# Side chain by side chain: a minibinder for 4-carboxymuconolactone decarboxylase

A lone tyrosine sits among leucine, methionine and alanine side chains in a mostly helical patch of bacterial 4-carboxymuconolactone decarboxylase, with charged residues scattered around it. That patch was the target for a ranked series of variants of an 88-residue minibinder. All structures and outcomes here came from computation, so they are plausible predictions that no experiment has checked.

Target sequence: MNDVLKMGYEVVNDMLGPEAVAGMKAAADSDEFGGEIGELAVQYAFGTLWSREGLGRRERSLVTLGILIALRATEELHYHFPIALKNGVTRKELEEVVYHASGYAGFPAAASARQIARQILDKAG

Starting binder: VEEVRQEFIRFLSDPRKREAIDDVFIPGGGMFLFFMWSFHMISGSPAAPKVTAVALATMRRLRAELKLTPEQREALDELISIAERYLQ

Computed backbone of the complex, before any changes:
């Protein structure tokens, strides 16, 4: 395992937990179509981009949430809202992210994000 | 195996069971694993058995560690049974 991939798994562990690391490694140990895509994401997103010092994890979460809301990437929002909380984004700030996104990504996208955030915040914060 | 996989898919389609299981995984810290597991089970991925083994271990830990309502416990036990049978 290369050094960037190792760093990527450390970042995943910090932000998502050891269960996520175990699941991602288990999925990567398959010989399926596109099976390498998960570890490419670990290496390039988490090991490289999330590890850069020029922007903190908190601020990167805010940027990521905005992009995911706009893309209608609702599955990814289910874990990026918890990541944002882990990275120090407050409940009030997540509410403001949803409001802000409505003006730039449209109300249907923001409404979907609101519903996902409500579920997460109501159950654990 | 296919019958058990279809049972899993039916579990995901029940809003009450989904709500109950979200109540387990969100505070328990396994929500990303649950989404990944669901993806591989729905698609019939060759990785599904290995991801299921990770999910089973995690669910057994959460079953032991969390204070669960009867509804949450029932949903979690159903998923554990599904995972156990899928791996047999």
């Amino acid at each position: 395992m290369n050094d960037v991939l190792k760093m990527g798994y450390e970042v995943v562990n910090d932000m998502l937990g050891p269960e996520a690391v175990a699941g991602m490694k288990a999925a990567a140990d398959s010989d399926e179509f596109g099976g390498e895509i998960g570890e490419l994401a670990v290496q390039y997103a988490f090991g490289t981009l999330w590890s850069r010092e020029g922007l903190g994890r908190r601020e990167r979460s805010l940027v990521t949430l905005g992009i995911l809301i706009a893309l209608r990437a609702t599955e990814e929002l289910h874990y990026h809202f918890p990541i944002a909380l882990k990275n120090g984004v407050t409940r009030k700030e997540l509410e403001e992210v949803v409001y802000h996104a409505s003006g730039y990504a449209g109300f249907p996208a923001a409404a979907s994000a609101r519903q996902i955030a409500r579920q997460i915040l109501d159950k654990a914060g | 195996v296919e019958e058990v996989r279809q049972e899993f898919i039916r579990f995901l389609s029940d809003p009450r069971k989904r709500e109950a299981i979200d109540d387990v995984f969100i505070p328990g810290g396994g929500m990303f694993l649950f989404f990944m597991w669901s993806f591989h089970m729905i698609s019939g991925s060759p990785a599904a058995p290995k991801v299921t083994a990770v999910a089973l271990a995690t669910m057994r830990r959460l079953r032991a560690e969390l204070k669960l309502t009867p509804e949450q416990r029932e949903a979690l036990d159903e998923l554990i049974s599904i995972a156990e049978r899928y791996l047999q």

At each step, a script made a substitution in the best design so far, called the template, and the variant was compared with that template.

## Step 1: K50L

Lys50, in the binder's fourth helix, rested against target Ala26 and Asp29, forming a salt bridge to the aspartate and a hydrogen bond to its backbone. Replacing it with leucine was predicted to be harmful.

The variant could not be placed reliably on the target. Leucine has neither a charge nor a side-chain hydrogen bond donor, so losing the link to Asp29 was a likely cause. Lys50 stayed.

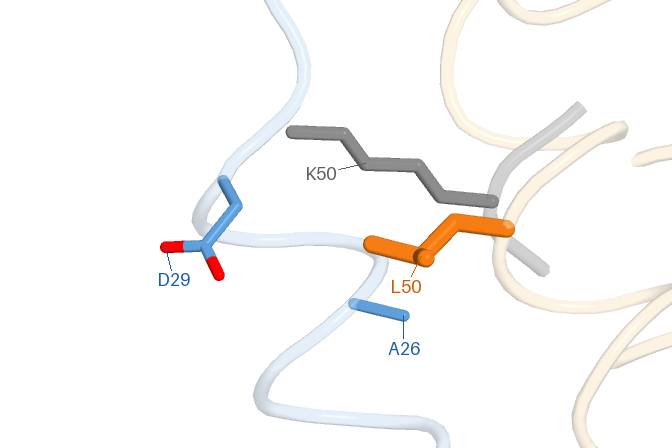
K50L beside target Ala26 and Asp29, with the old side chain in gray, the new one in orange and target residues in blue. Here and below, any dashes link polar atoms that lie close in one sampled model; the description keeps to bonds found in a majority of the models.

## Step 2: F32Y

This substitution added a hydroxyl to Phe32 in the binder's third helix, whose ring nestled against target Leu16, Ala20, Met24 and Tyr79. The variant scored below the template and was set aside.

Its position on the target was uncertain. A hydroxyl gives up water when it enters nonpolar surroundings, a cost that this particular template may have been unable to absorb.

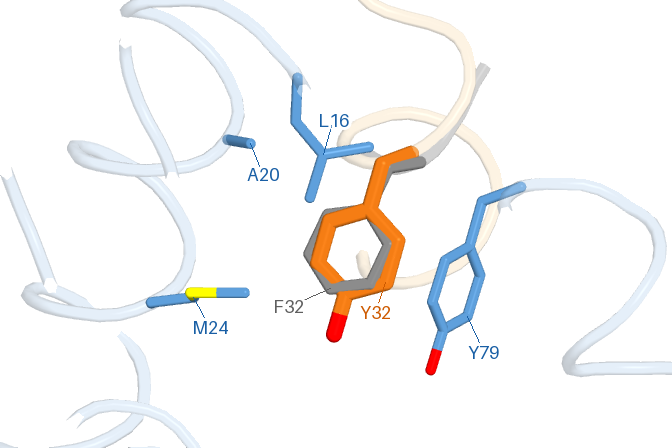
F32Y with target Leu16, Ala20, Met24 and Tyr79.

## Step 3: M36T

One helical turn along, binder Met36 lay across target Gly23 and Met24. Threonine in its place was expected to reduce affinity.

No dependable arrangement of the complex emerged, and methionine was kept. Glycine leaves open space on a helix surface that a long, flexible side chain can cover. Threonine was probably too short for that, and it is also less comfortable in a helix.

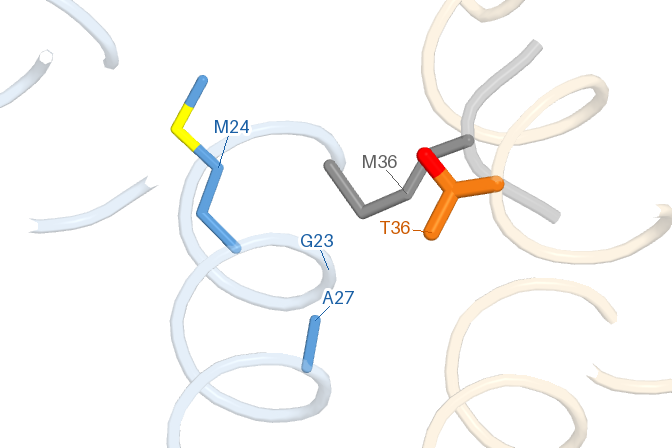
M36T near target Gly23, Met24 and Ala27.

## Step 4: A47H

Histidine replaced Ala47, which sat at the start of the binder's fourth helix and touched target Ala27. The change was predicted to destabilize the complex.

The new contacts could not be read with confidence. Contact between alanines implies closely spaced backbones, so there may have been no room for a ring. The template kept its alanine.

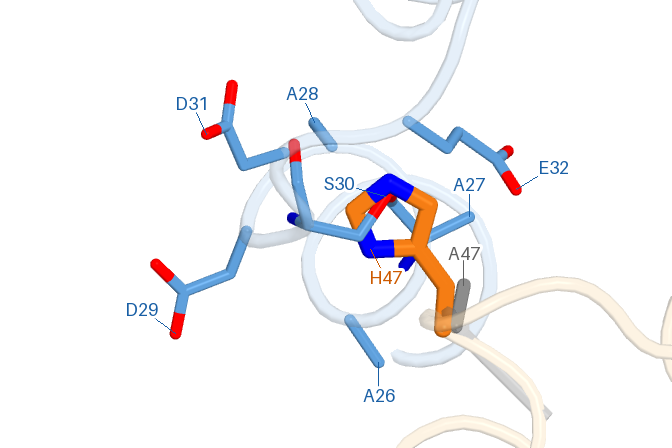
A47H overlaid on the earlier design's pose, with target residues Ala26 through Glu32.

## Step 5: L33K

Leu33, in the binder's third helix, leaned on target Glu19 and was exchanged for lysine. This variant was expected to be a weaker binder and was dropped.

Lysine beside glutamate might suggest a salt bridge, but the prediction gave no trustworthy geometry to support one. The size and shape of leucine may have mattered more than an opposite charge.

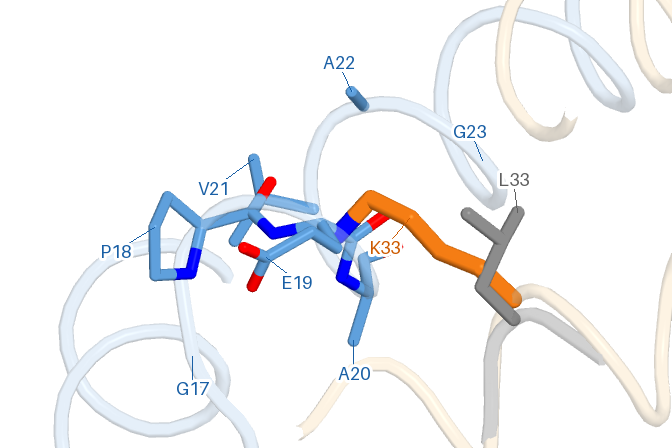
L33K superimposed on the earlier design's pose, with target Glu19 and its neighbors from Gly17 to Gly23.

## Step 6: V54Q

In the binder's fourth helix, Val54 met target Ala22. With glutamine there, the design scored below the template, so valine remained.

How this variant would sit on the target was unresolved. An alanine methyl group offers an amide no hydrogen bonds, and the longer, polar glutamine plausibly fitted less well than compact valine.

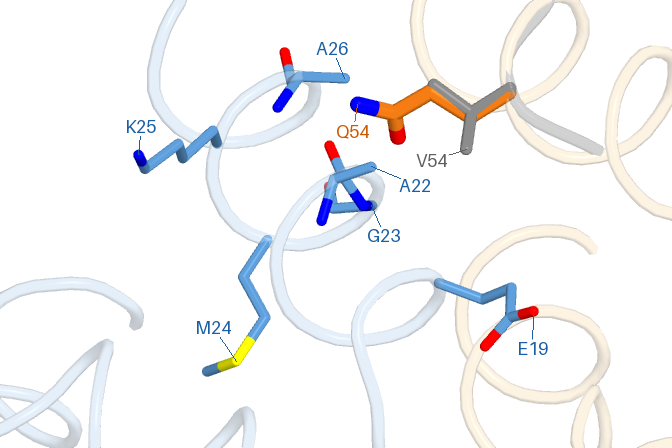
V54Q laid onto the earlier design's pose, with target Glu19 and Ala22 through Ala26.

## Step 7: F32L

Binder Phe32, still in contact with target Leu16, Ala20, Met24 and Tyr79, was next changed to leucine. The substitution was predicted to be harmful and was not carried forward.

The variant found no well-defined placement. Leucine is hydrophobic too, which suggested that the reach and flat face of an aromatic ring counted for something in this spot.

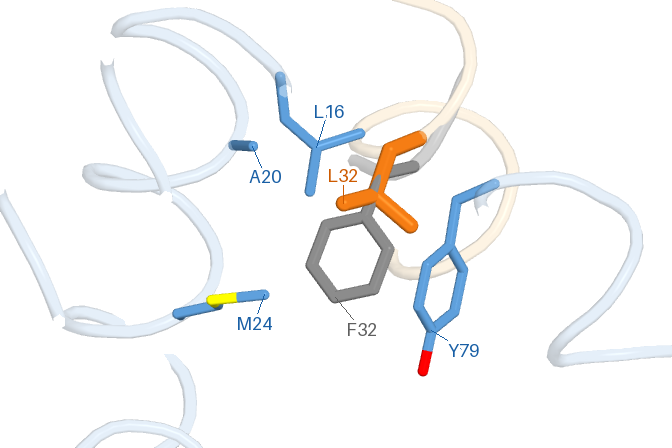
F32L among target Leu16, Ala20, Met24 and Tyr79.

## Step 8: L33F

Phenylalanine took the place of binder Leu33, the residue resting on target Glu19. The swap was expected to reduce affinity, and the template was unchanged.

The modelled complex was too uncertain to show what the ring touched. With both lysine and phenylalanine ranking behind leucine, the position seemed to prefer a moderately sized nonpolar side chain.

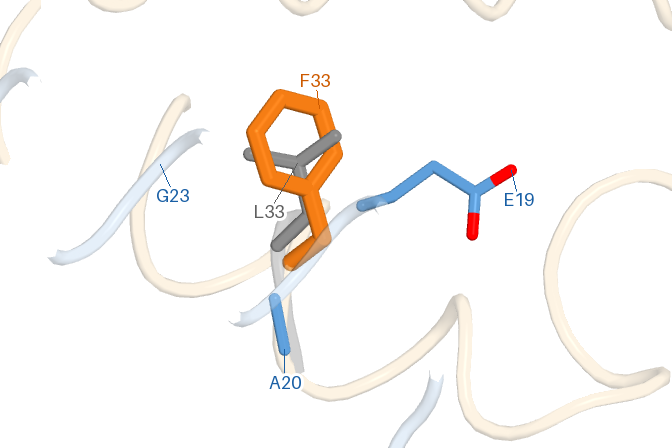
L33F next to target Glu19, Ala20 and Gly23.

## Step 9: S45I

Ser45, in the loop between the binder's third and fourth helices, made a hydrogen bond to target Glu32. Isoleucine at this position was predicted to destabilize the complex.

No convincing binding mode came out of the calculation. Isoleucine has no hydroxyl to offer a carboxylate, so the loss of that bond was a reasonable explanation. Serine was retained.

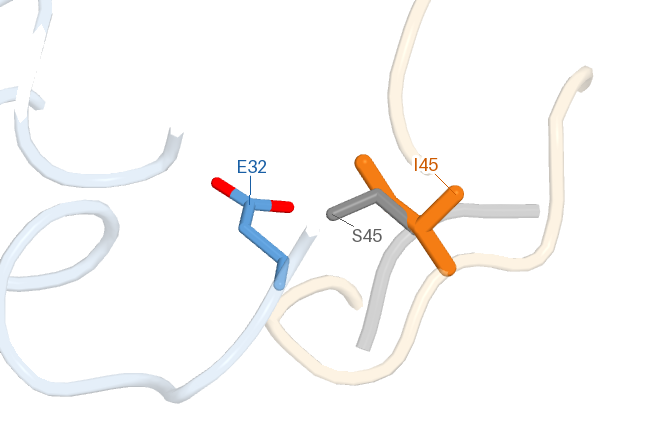
S45I with target Glu32.

## Step 10: G29Y

Gly29, in the loop before the binder's third helix, only grazed target Glu19. Changing it to tyrosine was predicted to be harmless, with no clear gain, so the template stayed as it was.

The tyrosine just brushed target Leu16. Elsewhere, binder Val54 gained contact with target Gly23, while binder Leu33 lost target Glu19 and binder Lys50 lost its packing and backbone hydrogen bond with target Asp29. The ring apparently added little, and the other shifts may have roughly balanced.

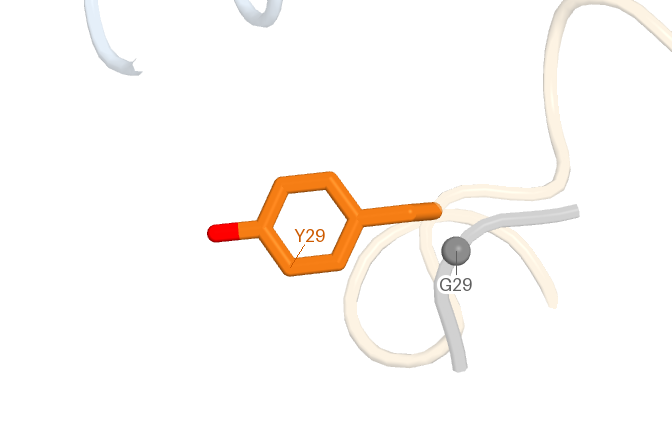
G29Y, with no target residue near enough to be drawn.

## Step 11: H40I

His40, in the binder's third helix, made only glancing contact with target Ala27 and Glu32 before being changed to isoleucine. The variant scored above the template and replaced it.

Ile40 merely skimmed target Ala27, and binder Lys50 lost both its contact with target Ala26 and its hydrogen bond to the backbone of target Asp29. These contacts did not explain the gain. Better packing within the binder was one untested possibility.

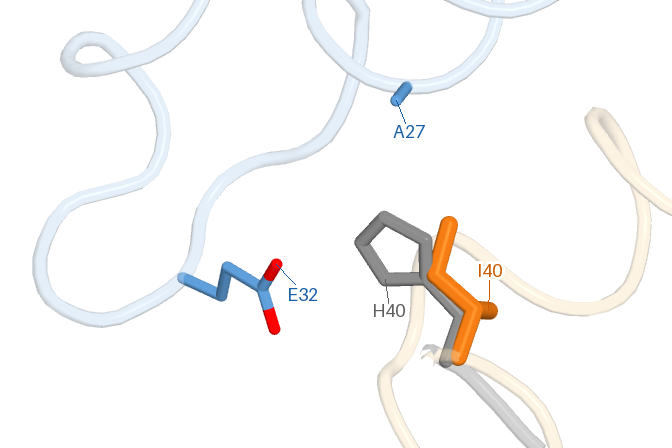
H40I near target Ala27 and Glu32.

## Step 12: M31G

In the new template, Met31 of the binder's third helix lay against target His78 and Ile120. Cutting it back to glycine was expected to give a weaker binder.

Gly31 made no lasting contact with the target. The substitution removed nonpolar packing and put a very flexible residue in a helix, and either could have accounted for the result. Met31 stayed.

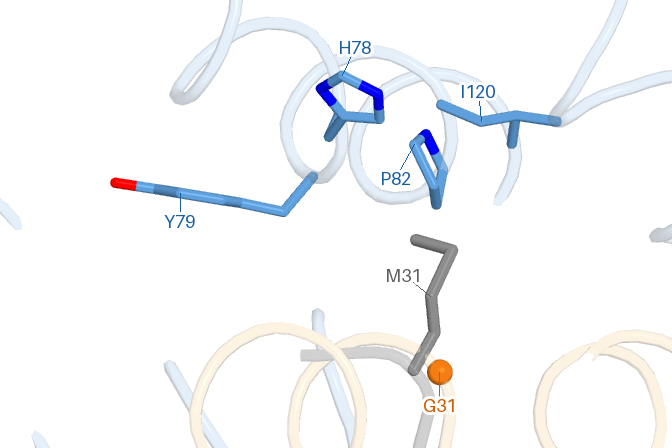
M31G with target His78, Tyr79, Pro82 and Ile120.

## Step 13: F35R

Arginine replaced Phe35, a residue of the binder's third helix that pressed against target His78 and Tyr79. This was expected to enhance affinity, and the variant, now H40I+F35R, became the template.

Arg35 no longer packed against Tyr79, but it still lay along His78, formed a hydrogen bond to it and made a salt bridge with target Glu75. Arginine pairs a nonpolar stem with a charged tip rich in hydrogen bond donors, which probably suited this polar part of the site better than a plain ring.

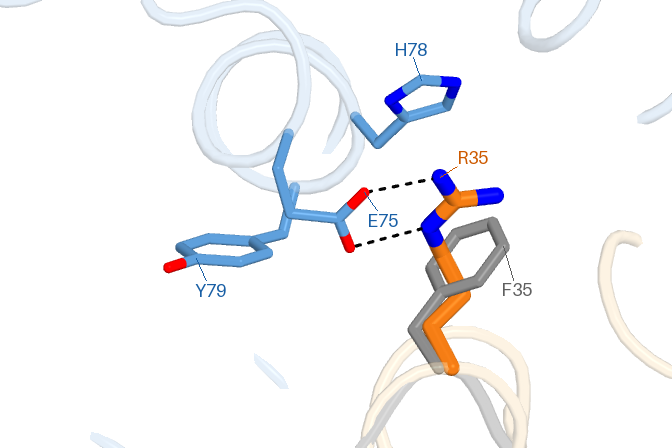
F35R beside target Glu75, His78 and Tyr79.

## Step 14: F39R

Binder Phe39, a turn farther along the same helix, had no consistent contact with the target. Substituting arginine was predicted to be helpful, and the change joined the template.

Arg39 reached target Glu75 and formed a salt bridge alongside that of binder Arg35. The likely benefit was that a long, positive side chain brought a previously unengaged position into the interface.

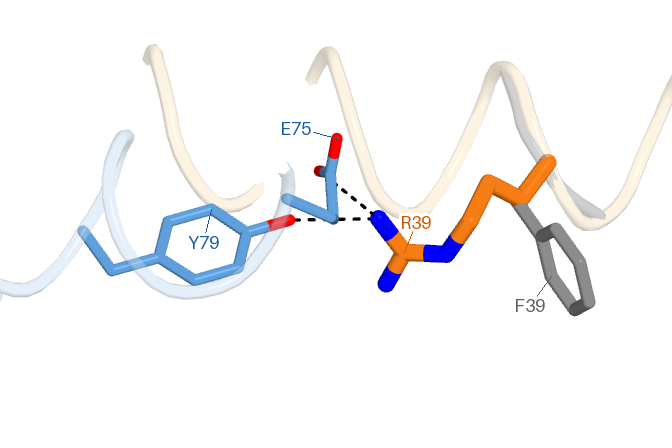
F39R with target Glu75 and Tyr79.

## Step 15: F32Y

Tyrosine was tried again at binder position 32, now on the H40I+F35R+F39R template, where phenylalanine still touched target Leu16, Ala20, Met24 and Tyr79. This time it scored about level with the template, which kept Phe32.

Tyr32 sat against the same target residues. Perhaps the interface, with more support elsewhere than in step 2, could now accommodate the hydroxyl. The predicted effect of a substitution thus depended on the design that carried it.

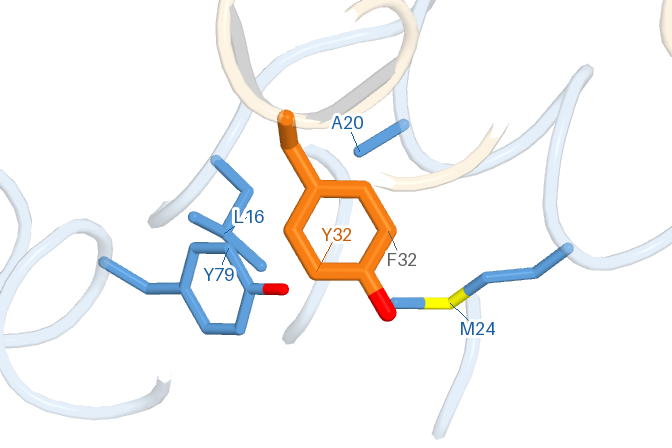
F32Y in the later template, with target Leu16, Ala20, Met24 and Tyr79.

## Step 16: R39A

Binder Arg39, paired with target Glu75, was shortened to alanine. The change was predicted to destabilize the complex, so arginine remained.

Ala39 had no stable contact with the target. This supported the idea that the gain in step 14 came from what arginine supplied, beyond the simple removal of a phenylalanine.

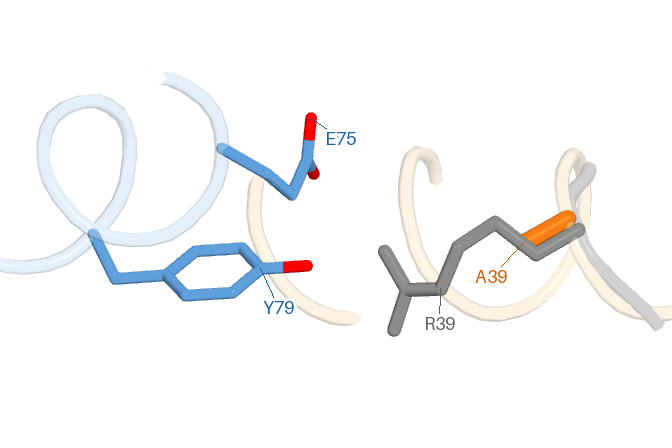
R39A near target Glu75 and Tyr79.

## Step 17: R35K

Lysine replaced binder Arg35, which had a salt bridge to target Glu75 and both packing and a hydrogen bond with target His78. The variant was expected to be a weaker binder and was not kept.

Lys35 preserved the salt bridge and the packing but lost the hydrogen bond. Positive charge alone therefore seemed insufficient. Arginine's broad guanidinium group could probably engage both partners more readily than lysine's amine.

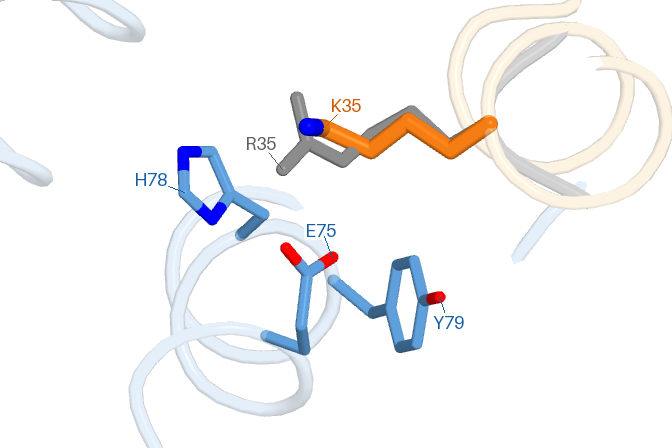
R35K beside target Glu75, His78 and Tyr79.

## The best design of the series

Final binder: VEEVRQEFIRFLSDPRKREAIDDVFIPGGGMFLFRMWSRIMISGSPAAPKVTAVALATMRRLRAELKLTPEQREALDELISIAERYLQ

The top-ranked design carried H40I+F35R+F39R. It scored far above the starting binder, and its interface was predicted with confidence.

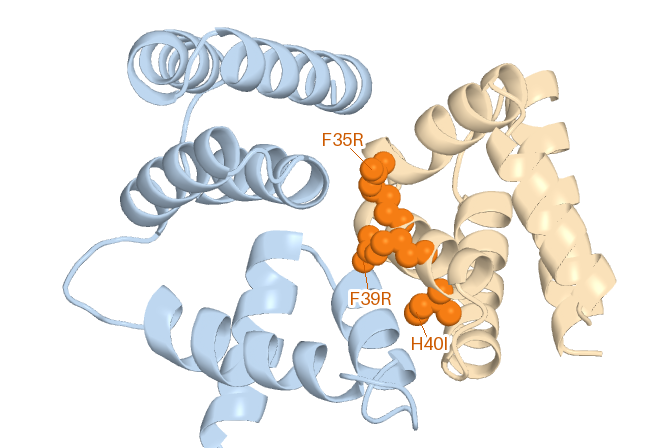
The whole final complex, with the target in pale blue, the binder in pale orange and the side chains that differ from the start as orange spheres.

## What this target wants from a binder

The predictions favored a nonpolar center built on the binder's third helix. That meant an aromatic ring at position 32 against target Leu16, Ala20, Met24 and Tyr79, methionine at 36 over target Gly23 and Met24, leucine at 33, and methionine rather than glycine at 31. On the binder's fourth helix, compact Ala47 and Val54 suited the target alanines opposite them.

Around that center, they favored matched polar groups: arginine at binder position 35 for target Glu75 and His78, another at 39 for Glu75, and serine at 45 for target Glu32. Lysine was preferred to leucine at binder position 50, although in the final complex it only rested on target Ala26, and isoleucine was preferred to histidine at 40 for unclear reasons. The binder's own Glu19 and Asp23 formed salt bridges with target Lys123, but neither was varied.

The changes to avoid, by these predictions, were shrinking the central hydrophobic side chains, putting larger or more polar residues at binder positions 33, 47 and 54, and removing hydrogen bond donors that had a partner on the target, even through a swap as mild as arginine to lysine.